The target was a STAS/SEC14 domain-containing protein from a Gammaproteobacteria bacterium.

Target sequence: MIERNVYNKGQLIVTRLSGKVHGQEIFDHLFWLIDSHNIGEVKSNYDQVVYAEDIESITIDEADVHRIMEVSTGLGQARGRFRTAIVGVEPFGVKLAQLYQSLSQDAEREVELCDDLASAFAWLRYENPDPEKYR

Starting minibinder sequence: PSPYFYVFEAVIFLVIAFVTSMYKSGEITPDSEAFDELMDYFKRLFKRAVRRARRIARRRRRRRRRRRRR

Predicted starting complex, target first:
């Protein structure tokens, strides 16, 4: 399942991945993001927290990966630097940080792997928008 | 506009979903060869998509210039 909430008038997106994840949900998230940028519901330079919590499986085939990557080549209105905090990938943190750093050299995005949600919001310099939900 | 933005977003989500699910199933660990291969796969996937996004952006710029001159 992929769930998302938008805060601070489109400046902050918090996205949760949990349980059974389907390739269609990743596609739908990207389509939603592109559409939300186009209609102004999400800022062109938004920040985000992406956190994994109790992921059980992914259901995705090569066709799904192709569709996801194809939609991702769409032109957006993204401008400036973007910050993405990632939580819930702790065992792989060093190698994932190296991967994202190598990819971000050609992108205007800063990525930080954080130990918990509190650290993620602190790194982004945002108040926790829902303390009961994001413990 | 950056042609890399949504490609990077796609890779973020794919990496999180694959790595966490494969770790849960015992297929990978941080030190496994399978994890290194998965990371190389995502690097190639990213680079291919960026090249395509650049081509699309260049073609749209050329079409816009032709329309303005007509």
């Amino acid at each position: 399942m992929i769930e998302r909430n938008v805060y601070n008038k489109g400046q902050l997106i918090v996205t949760r991945l949990s349980g059974k994840v389907h390739g269609q949900e990743i596609f739908d998230h990207l389509f939603w993001l592109i559409d939300s940028h186009n209609i102004g519901e999400v800022k062109s330079n938004y920040d985000q927290v992406v956190y994994a919590e109790d992921i059980e499986s992914i259901t995705i085939d090569e066709a799904d990966v192709h569709r996801i990557m194809e939609v991702s080549t769409g032109l957006g209105q993204a401008r400036g630097r973007f910050r993405t905090a990632i939580v819930g990938v702790e065992p792989f943190g060093v190698k994932l940080a190296q991967l994202y750093q190598s990819l971000s050299q050609d992108a205007e995005r800063e990525v930080e792997l954080c130990d918990d949600l509190a650290s993620a919001f602190a790194w982004l310099r945002y108040e926790n928008p829902d303390p009961e939900k994001y413990r | 506009p950056s042609p890399y933005f949504y490609v990077f977003e796609a890779v973020i989500f794919l990496v999180i979903a694959f790595v966490t699910s494969m770790y849960k199933s015992g297929e990978i660990t941080p030190d496994s060869e399978a994890f290194d291969e998965l990371m190389d796969y995502f690097k190639r996937l990213f680079k291919r998509a960026v090249r395509r996004a650049r081509r699309i952006a260049r073609r749209r710029r050329r079409r816009r210039r032709r329309r303005r001159r007509r």

However plausible, the structures and binding effects described here were computed, not measured.

## Variant 1

The binder mutations Y to L at position 23 and F to Q at position 46 decreased predicted affinity relative to the starting design. In helix 1, Y23 had rested against target P91 and F92, whereas leucine reached only F92. In helix 2, Q46 stayed against target L103 and added a hydrogen bond to its backbone, which apparently did not offset the loss of the aromatic rings.

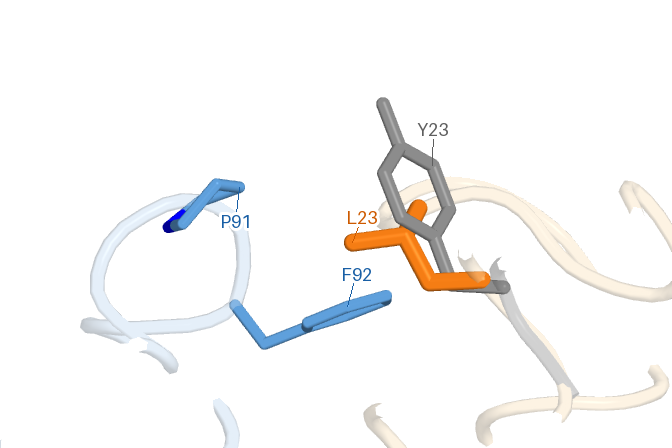
Y to L at position 23 beside target P91 and F92, with the old side chain gray, the new one orange and target residues blue. In every panel, a dashed line is a polar contact in that particular model; some don't hold up in repeat predictions, and the text doesn't count them.

## Variant 2

V to L at position 11 and I to L at position 28 were together favored by the calculation, making this variant the current lead. L11 in helix 1 still met target M69, and L28 in the connecting loop still met target F92. Binder Y41 gained a hydrogen bond to target H66, but the unchanged partners of the leucines left the improvement largely unexplained.

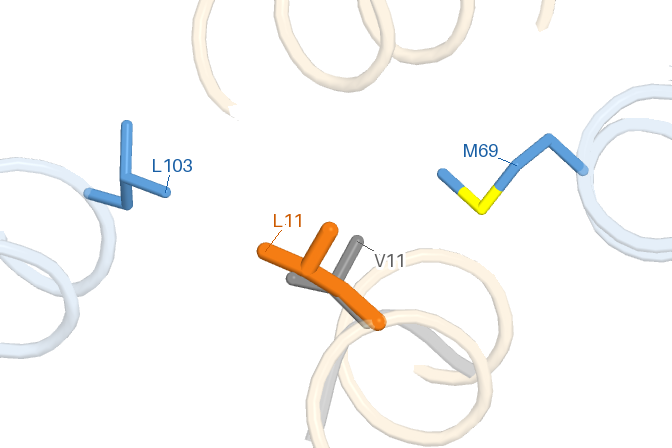
V to L at position 11, with target M69 and L103.

## Variant 3

Predicted affinity decreased sharply with L to Y at position 11 and A to G at position 49. Tyrosine left target M69 for L99, Y100 and L103, while binder V15 lost target L99. The ring may have crowded its neighbors, and glycine, at a site with little target contact, may have destabilized helix 2.

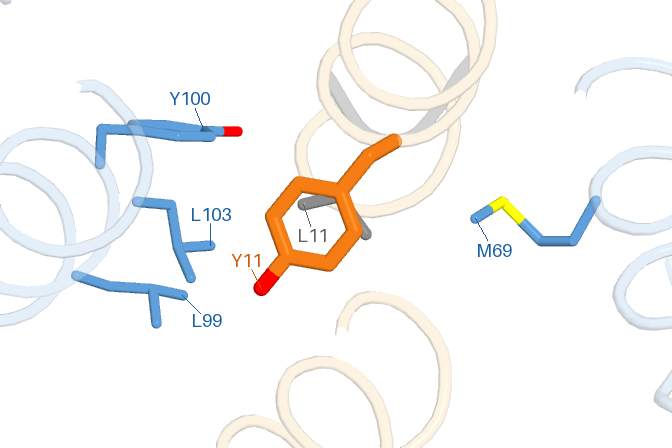
L to Y at position 11, with target M69, L99, Y100 and L103.

## Variant 4

The calculation disfavored F to S at position 8 combined with F to W at position 42. F8 in helix 1 had lain among target Y100, S104, R109 and V111, whereas serine only hydrogen-bonded to R109. W42 in helix 2 made firmer contact with target V65, but the small serine probably left space unfilled.

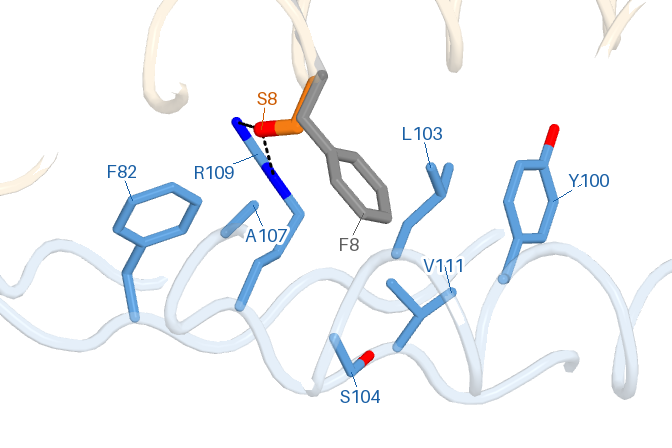
F to S at position 8, with target Y100, S104, R109 and V111.

## Variant 5

P to M at position 1 and R to E at position 61 left predicted affinity essentially unchanged and were not retained. The N-terminal methionine touched target Q77 and R79 as proline had, and position 61 in helix 2 lost only a marginal contact with target Q77.

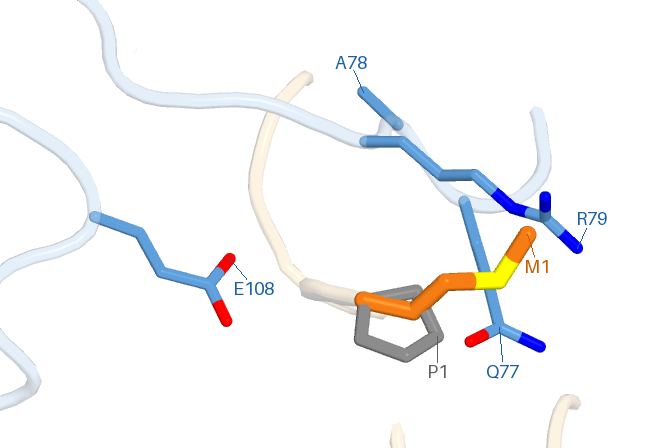
P to M at position 1, with target Q77 and R79.

## Variant 6

F to M at position 13 with L to F at position 45 was strongly disfavored by the calculation. In helix 1, methionine kept target L17 and H29 and gained I2, but lost T15, I26 and V50. Position 45 in helix 2 exchanged target H66 for V65. A flexible chain may have filled the largely nonpolar site around position 13 less well than a ring.

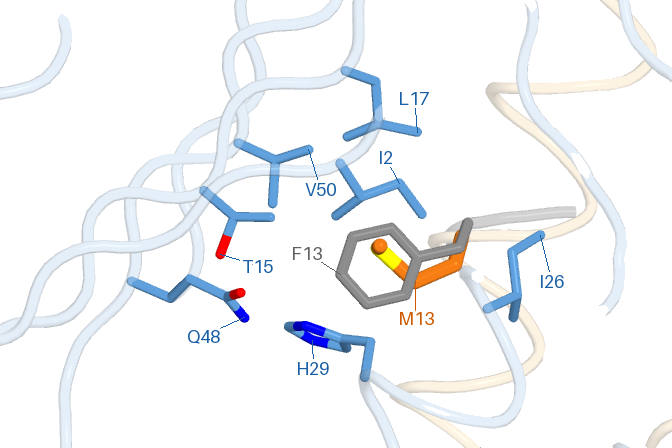
F to M at position 13, with target I2, T15, L17, I26, H29 and V50.

## Variant 7

Two loop mutations, P to T at position 3 and P to L at position 30, greatly decreased predicted affinity. T3 only grazed target Q77, where proline had packed. L30 kept target P91 and F92 but lost the backbone hydrogen bond to K95. Because proline restricts the backbone, either replacement may have loosened a useful loop shape.

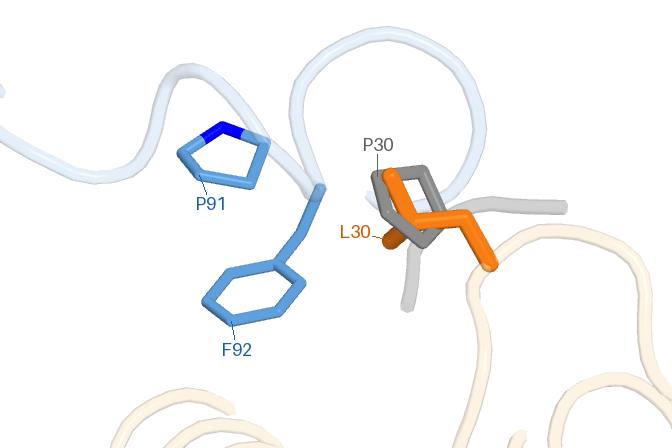
P to L at position 30, with target P91 and F92.

## Variant 8

The calculation scarcely distinguished F to M at position 18 plus S to K at position 21 from the current lead, which was kept. In helix 1, M18 retained target I60 and V65 but lost I58. K21 gave up target S57, kept I58 and hydrogen-bonded to the I60 backbone, so gains and losses may have balanced.

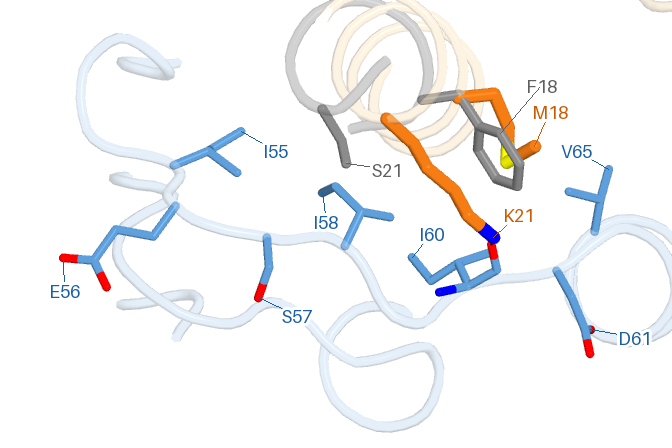
S to K at position 21 and F to M at position 18, with target S57, I58, I60 and V65.

## Variant 9

F to V at position 18 and R to K at position 52 produced a large decrease in predicted affinity. F18 had covered target I58, I60 and V65, a hydrophobic patch that valine seemed too short to span. In helix 2, lysine preserved the salt bridge to target E70 but lost arginine's hydrogen bond to T73.

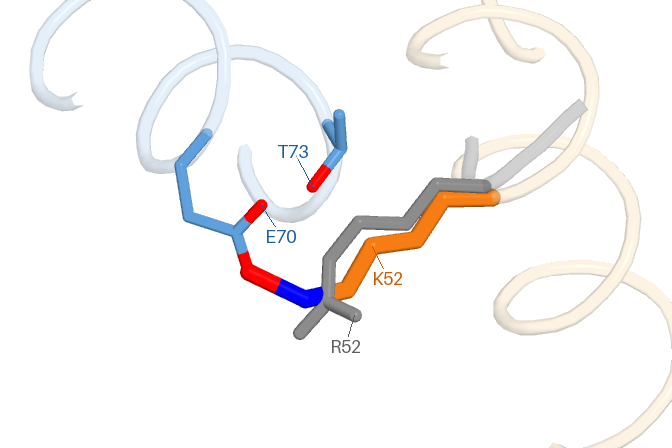
R to K at position 52, with target E70 and T73.

## Variant 10

With I to V at position 56 and R to K at position 61, predicted affinity stayed about level, and the current lead stood. Valine loosened the contact with target T73, and lysine found no stable partner. These helix 2 positions appeared to be peripheral.

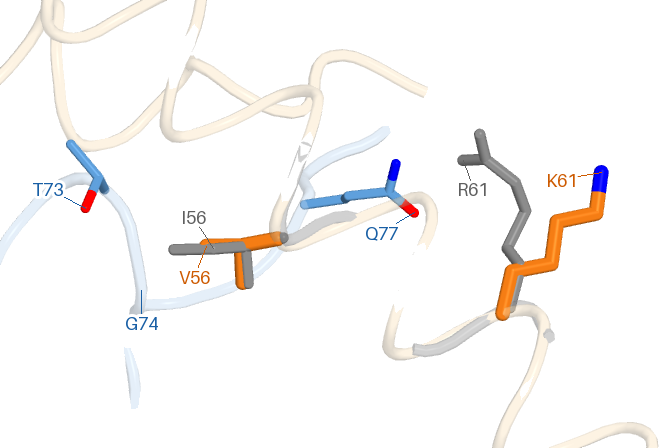
I to V at position 56 and R to K at position 61, with target T73, G74 and Q77.

## Variant 11

Pairing T to L at position 20 with L to F at position 45 was disfavored by the calculation. In helix 1, L20 kept target I55 and added V89 and F92, while F45 again traded target H66 for V65. Binder L14 lost target V65, possibly through competition with F45. Both variants carrying F45 fared worse, although neither isolated it.

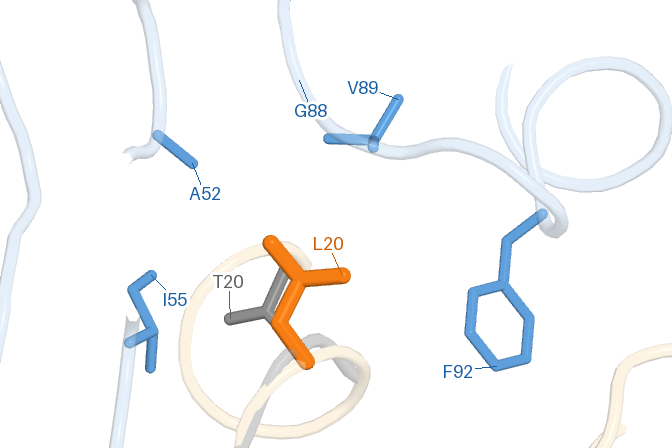
T to L at position 20, with target I55, V89 and F92.

## Variant 12

Predicted affinity decreased markedly after I to L at position 12 and R to L at position 48. In helix 1, L12 gained target I86 but lost R109 and the backbone hydrogen bond to Y100. Nearby, binder E9 lost its hydrogen bond to target H29. Position 48 in helix 2 had little contact in either form, suggesting that side-chain branching at position 12 mattered.

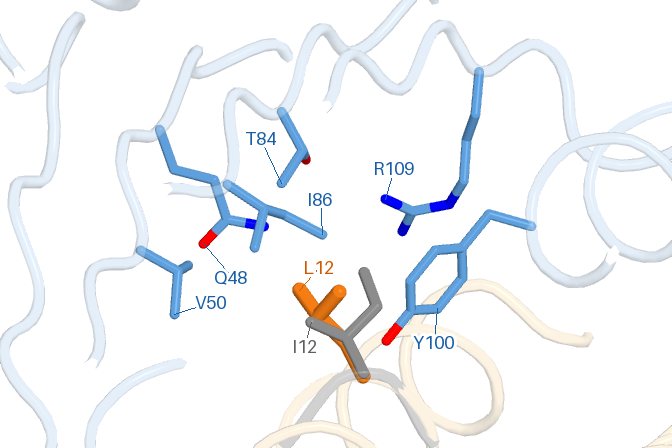
I to L at position 12, with target I86, Y100 and R109.

## Variant 13

E to H at position 9 and D to E at position 31 decreased predicted affinity. E9 in helix 1 had formed a salt bridge with target R109 and hydrogen bonds with H29 and Q48. Histidine bonded to target Y46 instead and, being mostly uncharged, was probably a poorer partner for the arginine. Loop position 31 lost only a faint contact with target K95.

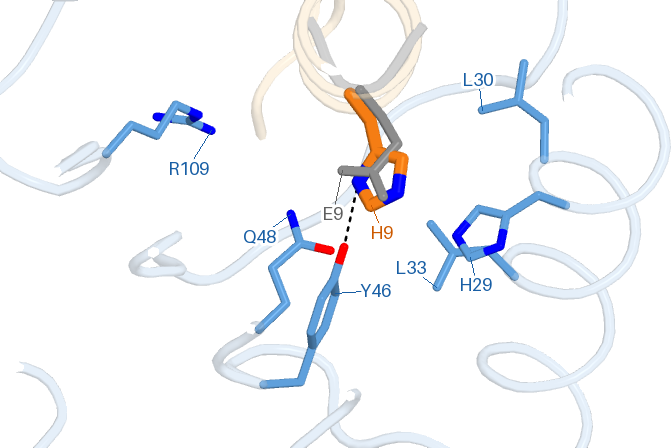
E to H at position 9, with target H29, Y46, Q48 and R109.

## Variant 14

The calculation strongly disfavored V to F at position 19 together with S to L at position 21. Both helix 1 residues extended their reach, F19 to target L96 and L21 to target I55 and E56. However, binder A10 lost target L30, and binder I12 lost its hydrogen bond to target Y100. The added bulk may have shifted the helix.

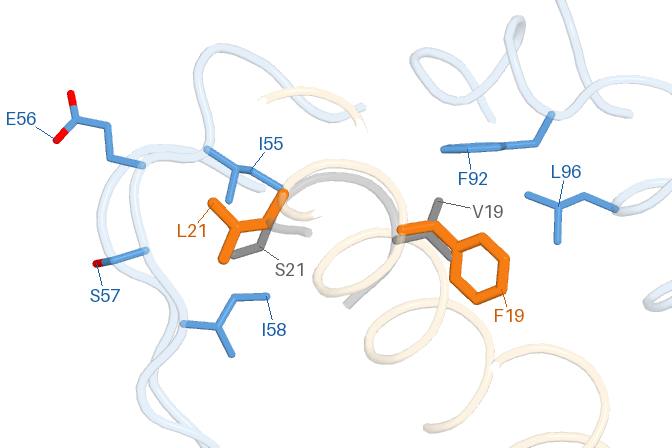
S to L at position 21 and V to F at position 19, with target I55, E56, F92 and L96.

## Variant 15

F to A at position 5 and F to L at position 18 decreased predicted affinity substantially. Near the start of helix 1, F5 had nestled among target Y46, A78, F82 and R109, whereas alanine offered only F82 contact and a backbone hydrogen bond to R109. L18 retained only target I60. Lost hydrophobic packing at either site could explain the result.

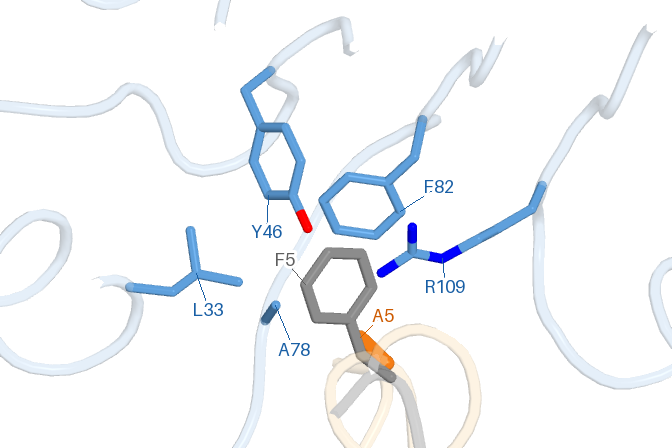
F to A at position 5, with target Y46, A78, F82 and R109.

## Variant 16

F to L at position 35 with A to F at position 49 was roughly neutral in the calculation and was not carried forward. In helix 2, L35 lost target L96, while F49 settled against target M69, E70 and T73. Binder R52 lost its hydrogen bond to target T73, so the new packing may merely have offset the losses.

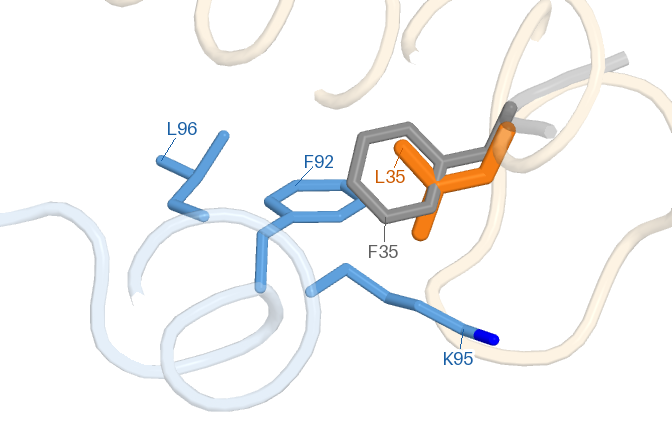
F to L at position 35, with target F92, K95 and L96.

## Variant 17

F to Q at position 8 and A to L at position 17 increased predicted affinity, and this variant became the current lead. In helix 1, A17 had only brushed target I55 and I58, whereas leucine packed against both and against target L17, V21 and I26, probably filling a hydrophobic cavity. Q8 gave up most of the ring's packing but hydrogen-bonded to target R109 and to the L103 backbone, which the shorter serine had not bonded to. The two contributions were not separated.

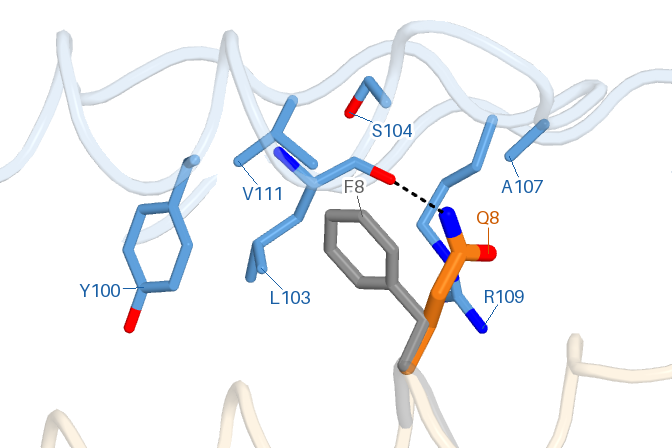
F to Q at position 8, with target Y100, L103 and R109.

## Variant 18

Y to K at position 4 and Y to I at position 6 were disfavored by the calculation relative to the current lead. In the N-terminal loop, lysine replaced hydrogen bonds to the target D106 and A107 backbone with a D106 salt bridge and a bond to the L103 backbone. I6 in helix 1 retained hydrophobic packing but lost the hydrogen bond to target H37. The tyrosines' combination of ring and hydroxyl may have suited these sites better.

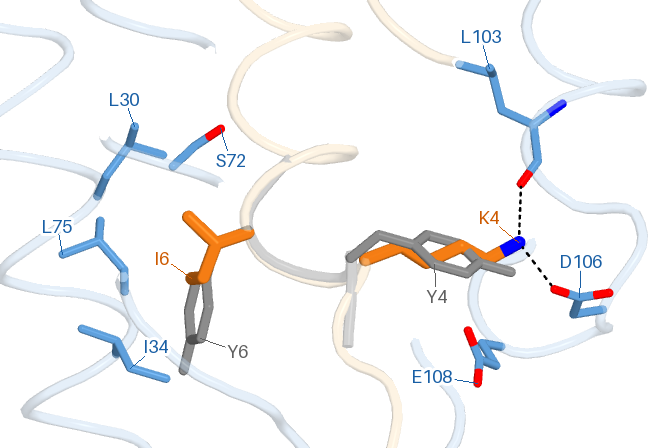
Y to I at position 6 and Y to K at position 4, with target I34, L75, L103 and D106.

## Final design and predicted preferences

Variant 17 was the best design overall, with a confidently modelled interface and higher predicted affinity than the start. It carried F to Q at position 8, V to L at position 11, A to L at position 17 and I to L at position 28.

Final sequence: PSPYFYVQEALIFLVILFVTSMYKSGELTPDSEAFDELMDYFKRLFKRAVRRARRIARRRRRRRRRRRRR

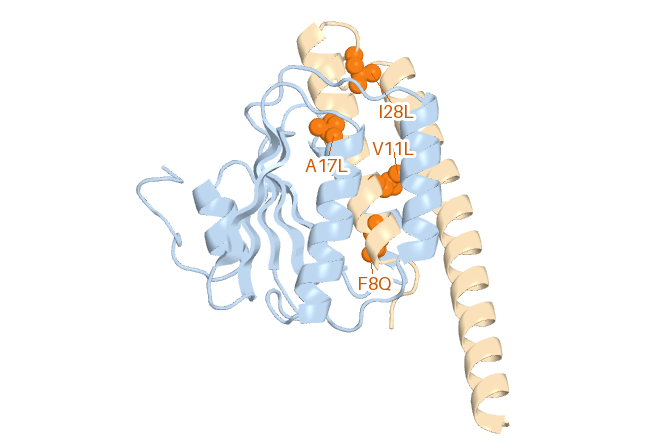
The final complex, with the target pale blue, the binder pale orange and side chains that differ from the start as orange spheres.

Because mutations came in pairs, preferences at single positions remained inferences. The predictions favored an interface carried mainly by binder helix 1, with aromatic rings at positions 5 and 13, isoleucine at 12, leucines at 11 and 17, and phenylalanine at 18, where methionine was tolerated alongside K21. They also favored matched polar groups: binder E9 against target R109, tyrosines at 4 and 6, and glutamine at 8 when accompanied by binder L17. Outside that helix, leucine at 28, prolines at 3 and 30, and arginine at 52 appeared worth keeping, while positions 1, 56 and 61 accepted change.

The calculations argued against very small side chains at positions 5 and 8, valine or leucine at 18, aromatic residues at 11 and 45, and extra hydrophobic bulk at 19 to 21. Added contacts alone did not raise predicted affinity. The predictions instead favored filling available hydrophobic space while preserving the packing and polar contacts along helix 1.